Minibinder design against alpha-ribazole phosphatase

The target was alpha-ribazole phosphatase from Enterobacteriaceae: MRLWLVRHGQTEANTRQLFCGKSESPLTPTGIGQACVVANLLRNVPFDHVLMSERERARHTTQLILQPHHPQPRTSALLNEMDFGAWEMQHHSTLIEQDKQYQAWCADWQHVTPPEGESFAHFTERVAKLALAARSLQADNLLLVSHQGVISQLLAQLLNMPPAAMWHFAIEQGTWSRIDLKGDYATLRYLNNHGNSTHND

The starting binder was a 76-residue miniprotein: MKEFRLPVPEAKRAVEELLRRYGGDEDVSVVYARKRKGSDSPSYEIKKLFPGDSLPDIDPDEYDVRVYNFNLEEYR

A model of the two together, with the target as the first chain:
């Protein structure tokens, strides 16, 4: 199975460097353009299934990517970004100065939970369910449209890496990645493939 | 990218012209977005248009409309 991974296009929250998980933030004009670049790059891929996060930014990115011959997309909450709770729509510089729980999280991000948010343990368990669901679909080509945290964690888990290894994967907007699954084995084929002036596929 | 912020009748004509001229060009995307006027929701409805599509009937008193003409050659 070829698992195609796309991060949603740039949002207004991204340009302001705000935490944005459960909160909605619209695509910028740049984010629309990024989705259109990915649409061109993937236009001839014969997707059997398309899954997307429930967030508008993922839905809008998917709507811009898909061609008329592609299947109808389905939402999955398993693809949603981490819920940052009380830190949603706030900047690091504000939180580091004013929020003691945020300061504790900076020291121990795996075990400190954002107030009213999602624990890292719950997040990793949810992404583990996503990995199982993807393997069970028996698709030739599966498209997932999601977020930086989910995609990087999914890659770490599919490659049998520790959950904390997720931050070794930079997940760029306006690109696509692909991990190929054969039985219990996974091969990362492409990471952050984008339309530069020269492109090998 | 070209962004067009047009009254709905002009936006409809602009979409028809863009699709007639560029609709078969794989390197060009025509996109519209609409937002309900006076809504507290930040959400836009965004749709890529293909040859044979038209802008739906949109009440100009209820919605703001934007049209994008994206040329992928700008990223080569």
């Amino acid at each position: 199975m070829r698992l195609w991974l796309v991060r949603h296009g740039q949002t207004e929250a991204n340009t302001r460097q705000l935490f944005c998980g459960k909160s909605e933030s619209p695509l910028t004009p740049t984010g629309i353009g990024q989705a259109c670049v990915v649409a061109n790059l993937l236009r001839n891929v014969p997707f059997d299934h398309v899954l997307m996060s429930e967030r508008e930014r993922a839905r809008h990115t998917t709507q811009l990517i898909l061609q008329p011959h592609h299947p109808q997309p389905r939402t999955s909450a398993l693809l949603n970004e981490m819920d940052f709770g009380a830190w949603e729509m706030q900047h690091h510089s504000t939180l580091i100065e004013q929020d003691k729980q945020y300061q504790a999280w900076c020291a121990d991000w795996q075990h400190v939970t954002p107030p009213e948010g999602e624990s890292f343990a719950h997040f990793t368990e949810r992404v583990a369910k996503l990995a199982l669901a993807a393997r069970s679909l028996q698709a030739d080509n599966l498209l997932l449209v999601s977020h930086q945290g989910v995609i990087s964690q999914l890659l770490a888990q599919l490659l049998n890496m520790p959950p904390a290894a997720m931050w070794h994967f930079a997940i760029e907007q306006g690109t696509w990645s692909r991990i190929d699954l054969k039985g219990d084995y996974a091969t990362l084929r492409y990471l952050n493939n984008h339309g530069n002036s020269t492109h090998n596929d | 990218m070209k962004e067009f912020r047009l009254p709905v009748p002009e936006a409809k004509r602009a979409v028809e012209e863009l699709l007639r001229r560029y609709g078969g060009d794989e390197d060009v995307s025509v996109v519209y977005a609409r937002k309900r006027k006076g809504s507290d929701s930040p959400s836009y409805e965004i749709k890529k248009l293909f040859p044979g599509d038209s802008l739906p009937d949109i009440d100009p008193d209820e919605y703001d409309v934007r049209v994008y003409n994206f040329n992928l050659e700008e990223y080569r």

Every structure and binding outcome described here was predicted by computer, and none was measured.

The first mutant changed the binder's S to G at position 41 and L to A at position 72, both in loops. S41 had no stable contact, while L72 lay against target C36, V37 and N40. The pair was predicted to boost binding, and this became the working design. A72 kept only N40, but binder M1 reached target I32 and G33, and binder D27 hydrogen-bonded to N40. Binder E45 and F70 lost target R59 and G33, respectively. The smaller side chain may have let the binder settle differently against the target helix.

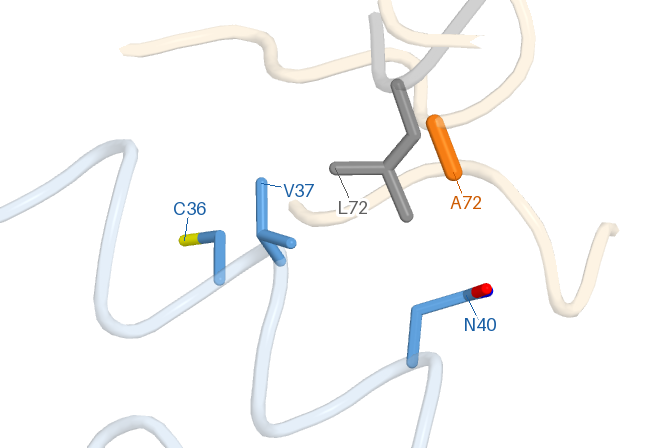
L to A at position 72 beside target C36, V37 and N40, with the old side chain gray, the new one orange and target residues blue. Throughout, dashed lines are the polar contacts of just the one model drawn; the text follows the consensus of the predictions, so the two can differ.

Next came E to R at position 3 and K to L at position 48, both in strands. E3 grazed target P29, and K48 rested on target L64 and hydrogen-bonded to its backbone. The mutant ranked far lower and could not be placed reliably. Leucine cannot donate a side-chain hydrogen bond, which may have mattered, as may the charge reversal at position 3.

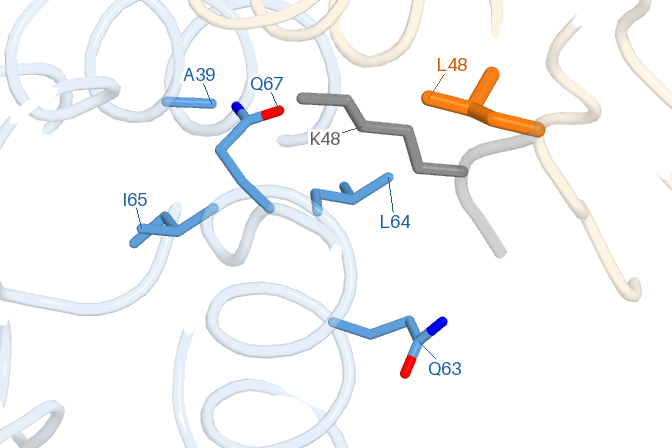
K to L at position 48, overlaid on the earlier pose, with target A39, Q63, L64, I65 and Q67.

F to V at position 50 was paired with Y to I at position 68. Loop residue F50 had covered target P68, and the binder's Y68, in strand 4, had covered target P29 and I32. The modelled interaction got weaker. The binder shifted and neither new residue held a contact, suggesting that the branched side chains lacked the rings' reach.

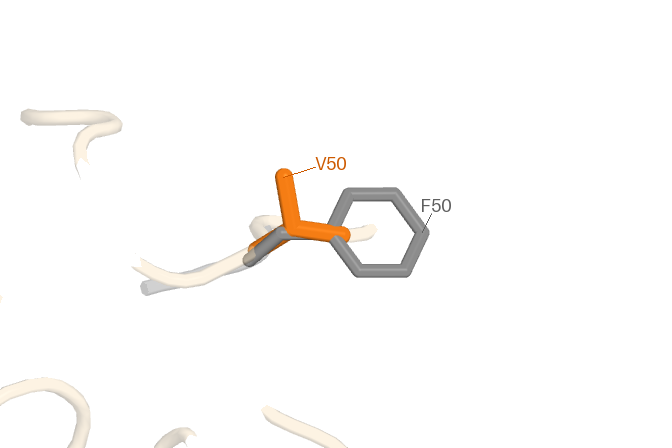
F to V at position 50, with the old binder overlaid on the new pose.

Another mutant combined R to E at position 21, in the helix, with S to D at position 43, in a loop. Neither old residue consistently touched the target. The predicted effect was strongly positive, and both replacements were kept. The new acids made no stable contact either, but binder K35 formed a salt bridge with target E12, and binder E45 regained its bridge to target R59 and hydrogen-bonded to target H60. The benefit was probably indirect and could not be assigned to either replacement.

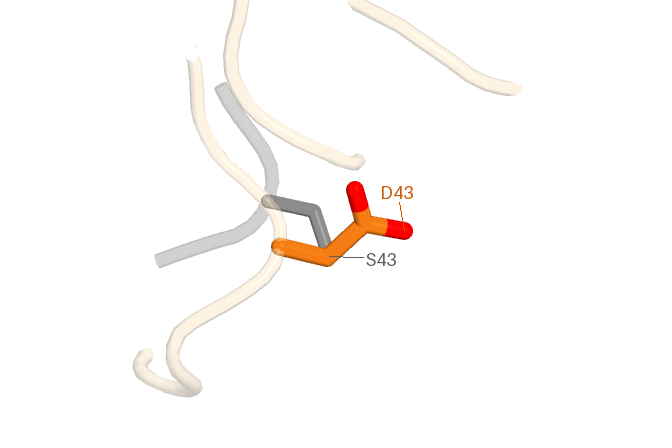
S to D at binder position 43.

In strand 3, I to Y at position 46 accompanied K to Q at position 47. I46 had nestled among target L27, I32, H60 and L64, with K47 against target Q63. This mutant underperformed badly in silico. No dependable pose emerged, perhaps because tyrosine was too bulky for that largely hydrophobic patch.

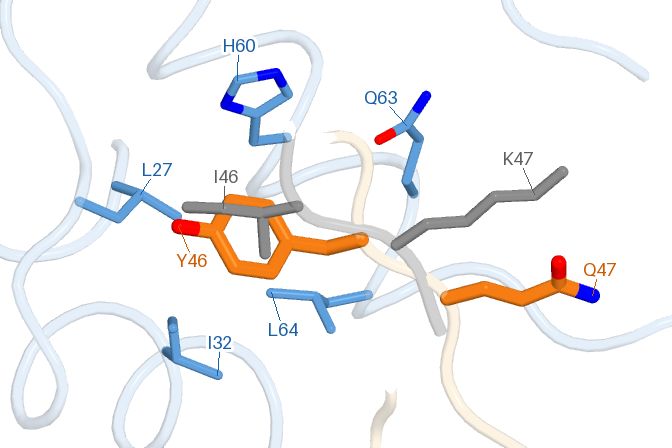
I to Y at position 46 and K to Q at position 47, with target L27, I32, H60, Q63 and L64.

Y to H at position 44 was tried with R to M at position 76. Y44, in strand 3, had touched target S25, P26, E56 and H60 and hydrogen-bonded to the S25 backbone. Terminal R76 had hydrogen-bonded to target N40, near the like-charged target R43. The mutant ranked lower. Both new residues only brushed the target, and despite some added packing elsewhere, binder K35 lost its salt bridge and binder M1 lost target I32 and G33. Histidine probably covered less surface than tyrosine.

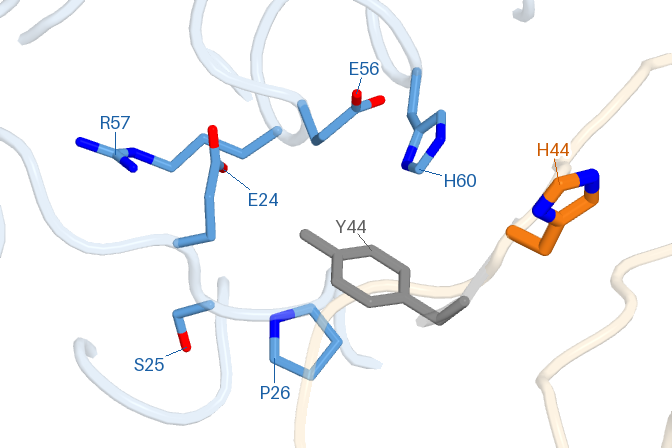
Y to H at position 44, with target E24, S25, P26, E56, R57 and H60.

The next pair was F to Y at position 4, in strand 1, and P to N at position 42, in a loop. F4 had no lasting contact, and P42 skimmed target E24 and E56. The modelled interaction got stronger, making this the working design. Neither new residue engaged the target, but binder Y44 now hydrogen-bonded to the backbone of target L27. Removing proline may have let the nearby strand adjust, although that was not tested alone.

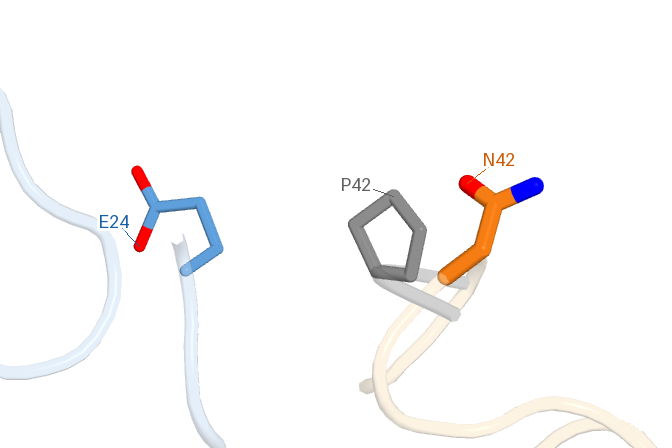
P to N at position 42, with target E24.

Y to V at position 44 was then combined with Y to I at position 68. Besides its hydrogen bond, Y44 had leaned on target P26 and H60, while Y68 lay over target P29 and I32. The predicted effect was strongly negative. The binder had no convincing placement, plausibly because it lost two broad aromatic contacts at once.

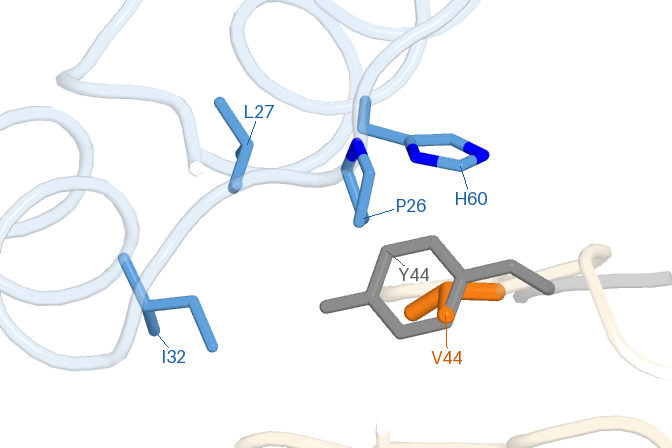
Y to V at position 44, with target P26, L27, I32 and H60.

M to I at position 1 came with K to S at position 48. M1 had spanned target P29, I32 and G33. K48 had hydrogen-bonded through its backbone to target Q63, and also to the backbones of target L64 and L66. The pair was predicted to diminish binding sharply. I1 retained only target I32, and S48 hardly reached Q63 and L64. Binder Y44 traded its bond to target L27 for a backbone bond to target H60, and binder E45 lost its own bond to H60. Both new side chains were probably too short.

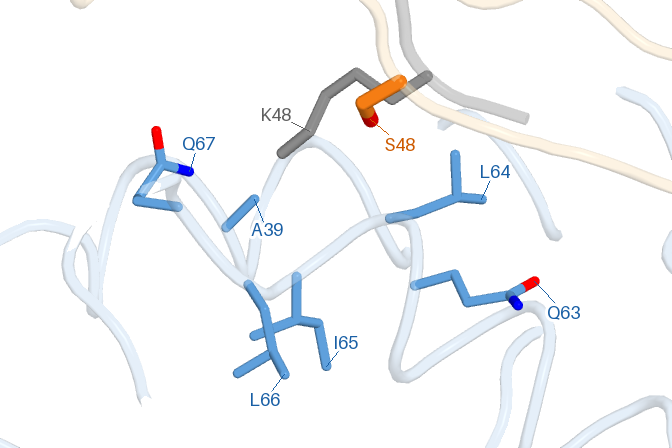
K to S at position 48, with target A39 and Q63 through Q67.

Another mutant carried V to L at position 31 and D to F at position 40. V31, in strand 2, had met target L64, while loop residue D40 had no regular partner. It ranked far below the working design and gave no trustworthy pose. Leucine may have crowded the interface, or phenylalanine may have disturbed the loop.

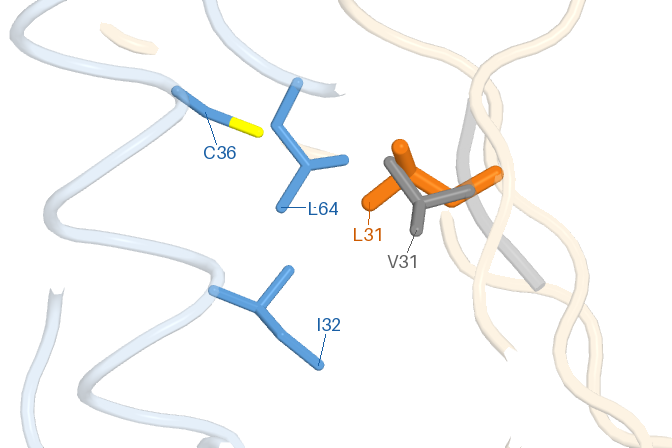
V to L at position 31, with target I32, C36 and L64.

I to L at position 46, on the hydrophobic patch, was joined by Y to E at position 75, where a loop tyrosine had rested on target V37. The modelled interaction got much weaker. L46 kept target I32, H60 and L64 but missed L27, E75 held no contact, and binder E45 lost its salt bridge. Isoleucine's shape may have mattered, and a charged side chain was a poor match for valine.

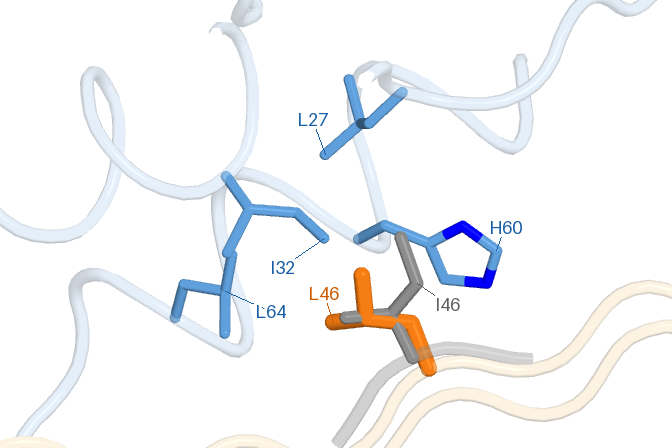
I to L at position 46, with target L27, I32, H60 and L64.

I to V at position 46 and Y to E at position 68 altered two residues that had shared target I32. The mutant underperformed by a wide margin in silico. Its position was uncertain, but trimming one hydrophobic side chain and charging the other likely left I32 poorly covered.

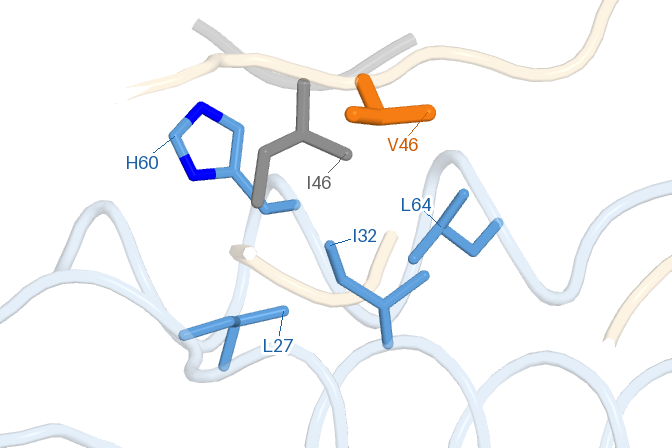
I to V at position 46, overlaid on the earlier pose, with target L27, I32, H60 and L64.

V to L at position 31 returned alongside G to Y at position 41. V31 had contacted target L64, and G41 had just reached target P26. Binding was predicted to diminish greatly, with no reliable pose. The repeat cast suspicion on leucine, although both mutants also put an aromatic ring into the same loop.

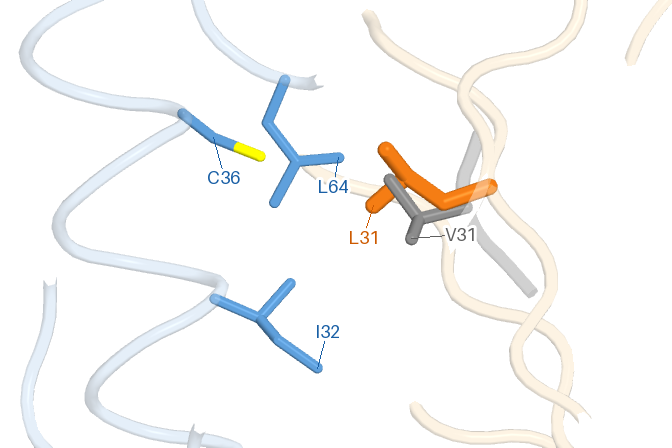
V to L at position 31, beside target I32, C36 and L64.

E to D at position 3 was coupled with D to E at position 27. E3 had lightly touched target P29, and loop residue D27 had hydrogen-bonded to target N40. The mutant ranked far lower, and its placement was unresolved. Charge was conserved, so side-chain length may have mattered, perhaps for the bond to N40.

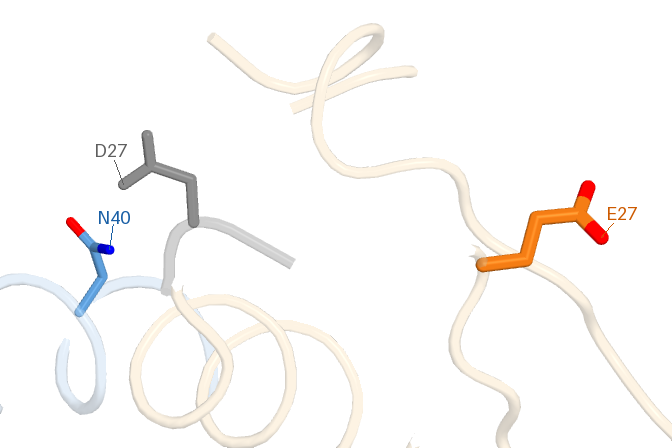
D to E at position 27, overlaid on the earlier pose, with target N40.

Y to F at position 68 went with R to K at position 76. The old residues had covered target P29 and I32 and bonded to target N40, respectively. The predicted effect was heavily negative, leaving no credible pose. The tyrosine hydroxyl or arginine's hydrogen-bonding group may have been needed, but the earlier contacts did not explain so large a drop.

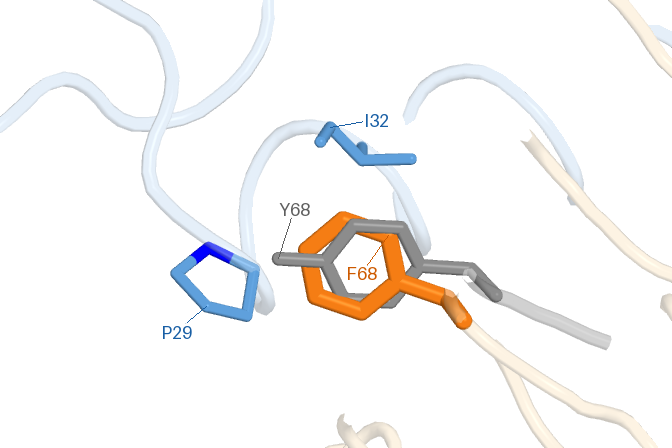
Y to F at position 68, with target P29 and I32.

D to Y at position 40 was tested with I to R at position 46. D40 had no stable contact, whereas I46 sat among target L27, I32, H60 and L64. The modelled interaction became far weaker. No clear pose was found, probably because a long, charged side chain did not suit that patch.

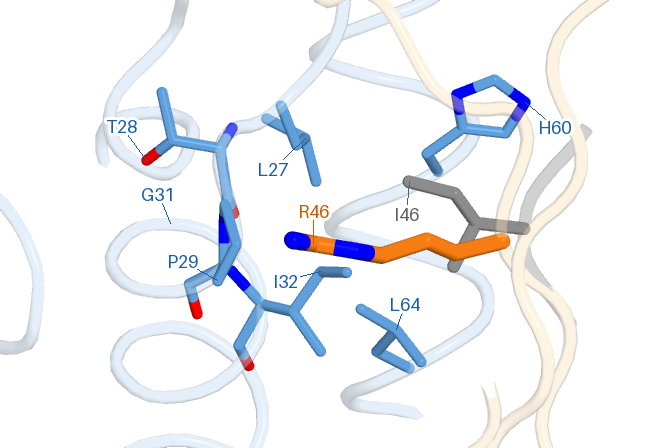
I to R at position 46, overlaid on the earlier pose, with target residues including L27, I32, H60 and L64.

The best design overall came from the seventh mutant and ranked far higher than the start. It carried F to Y at position 4, R to E at 21, S to G at 41, P to N at 42, S to D at 43 and L to A at 72.

Its sequence was: MKEYRLPVPEAKRAVEELLREYGGDEDVSVVYARKRKGSDGNDYEIKKLFPGDSLPDIDPDEYDVRVYNFNAEEYR

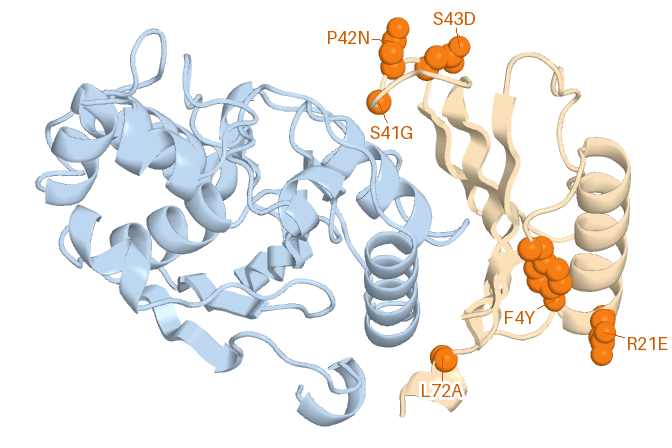
The final complex, with the target pale blue, the binder pale orange and side chains that differ from the start as orange spheres.

The predictions favored a binder that covered target L27, P29, I32 and L64 with closely fitted hydrophobic groups: isoleucine at 46, valine at 31, methionine at 1 and tyrosine at 68. Strand 3 supplied much of the polar recognition, with Y44 bonding to the target L27 backbone, acidic E45 meeting target R59 and H60, and the long K48 reaching the backbones of target L64 and L66. At the edges, binder E26, D27 and R76 hydrogen-bonded to target N40, aromatic F50 covered target P68, and binder F70 and Y75 covered target V37.

The predictions disfavored resizing, reshaping or charging position 46, replacing the contacting tyrosines, shortening K48 and enlarging V31, and even conservative replacements at the interface fared poorly. Every mutant carried two replacements, so these individual preferences remained inferences. The predicted gains came from pairs that left the central contacts in place and altered peripheral positions, each pair including a change in the binder loop at 41 to 43.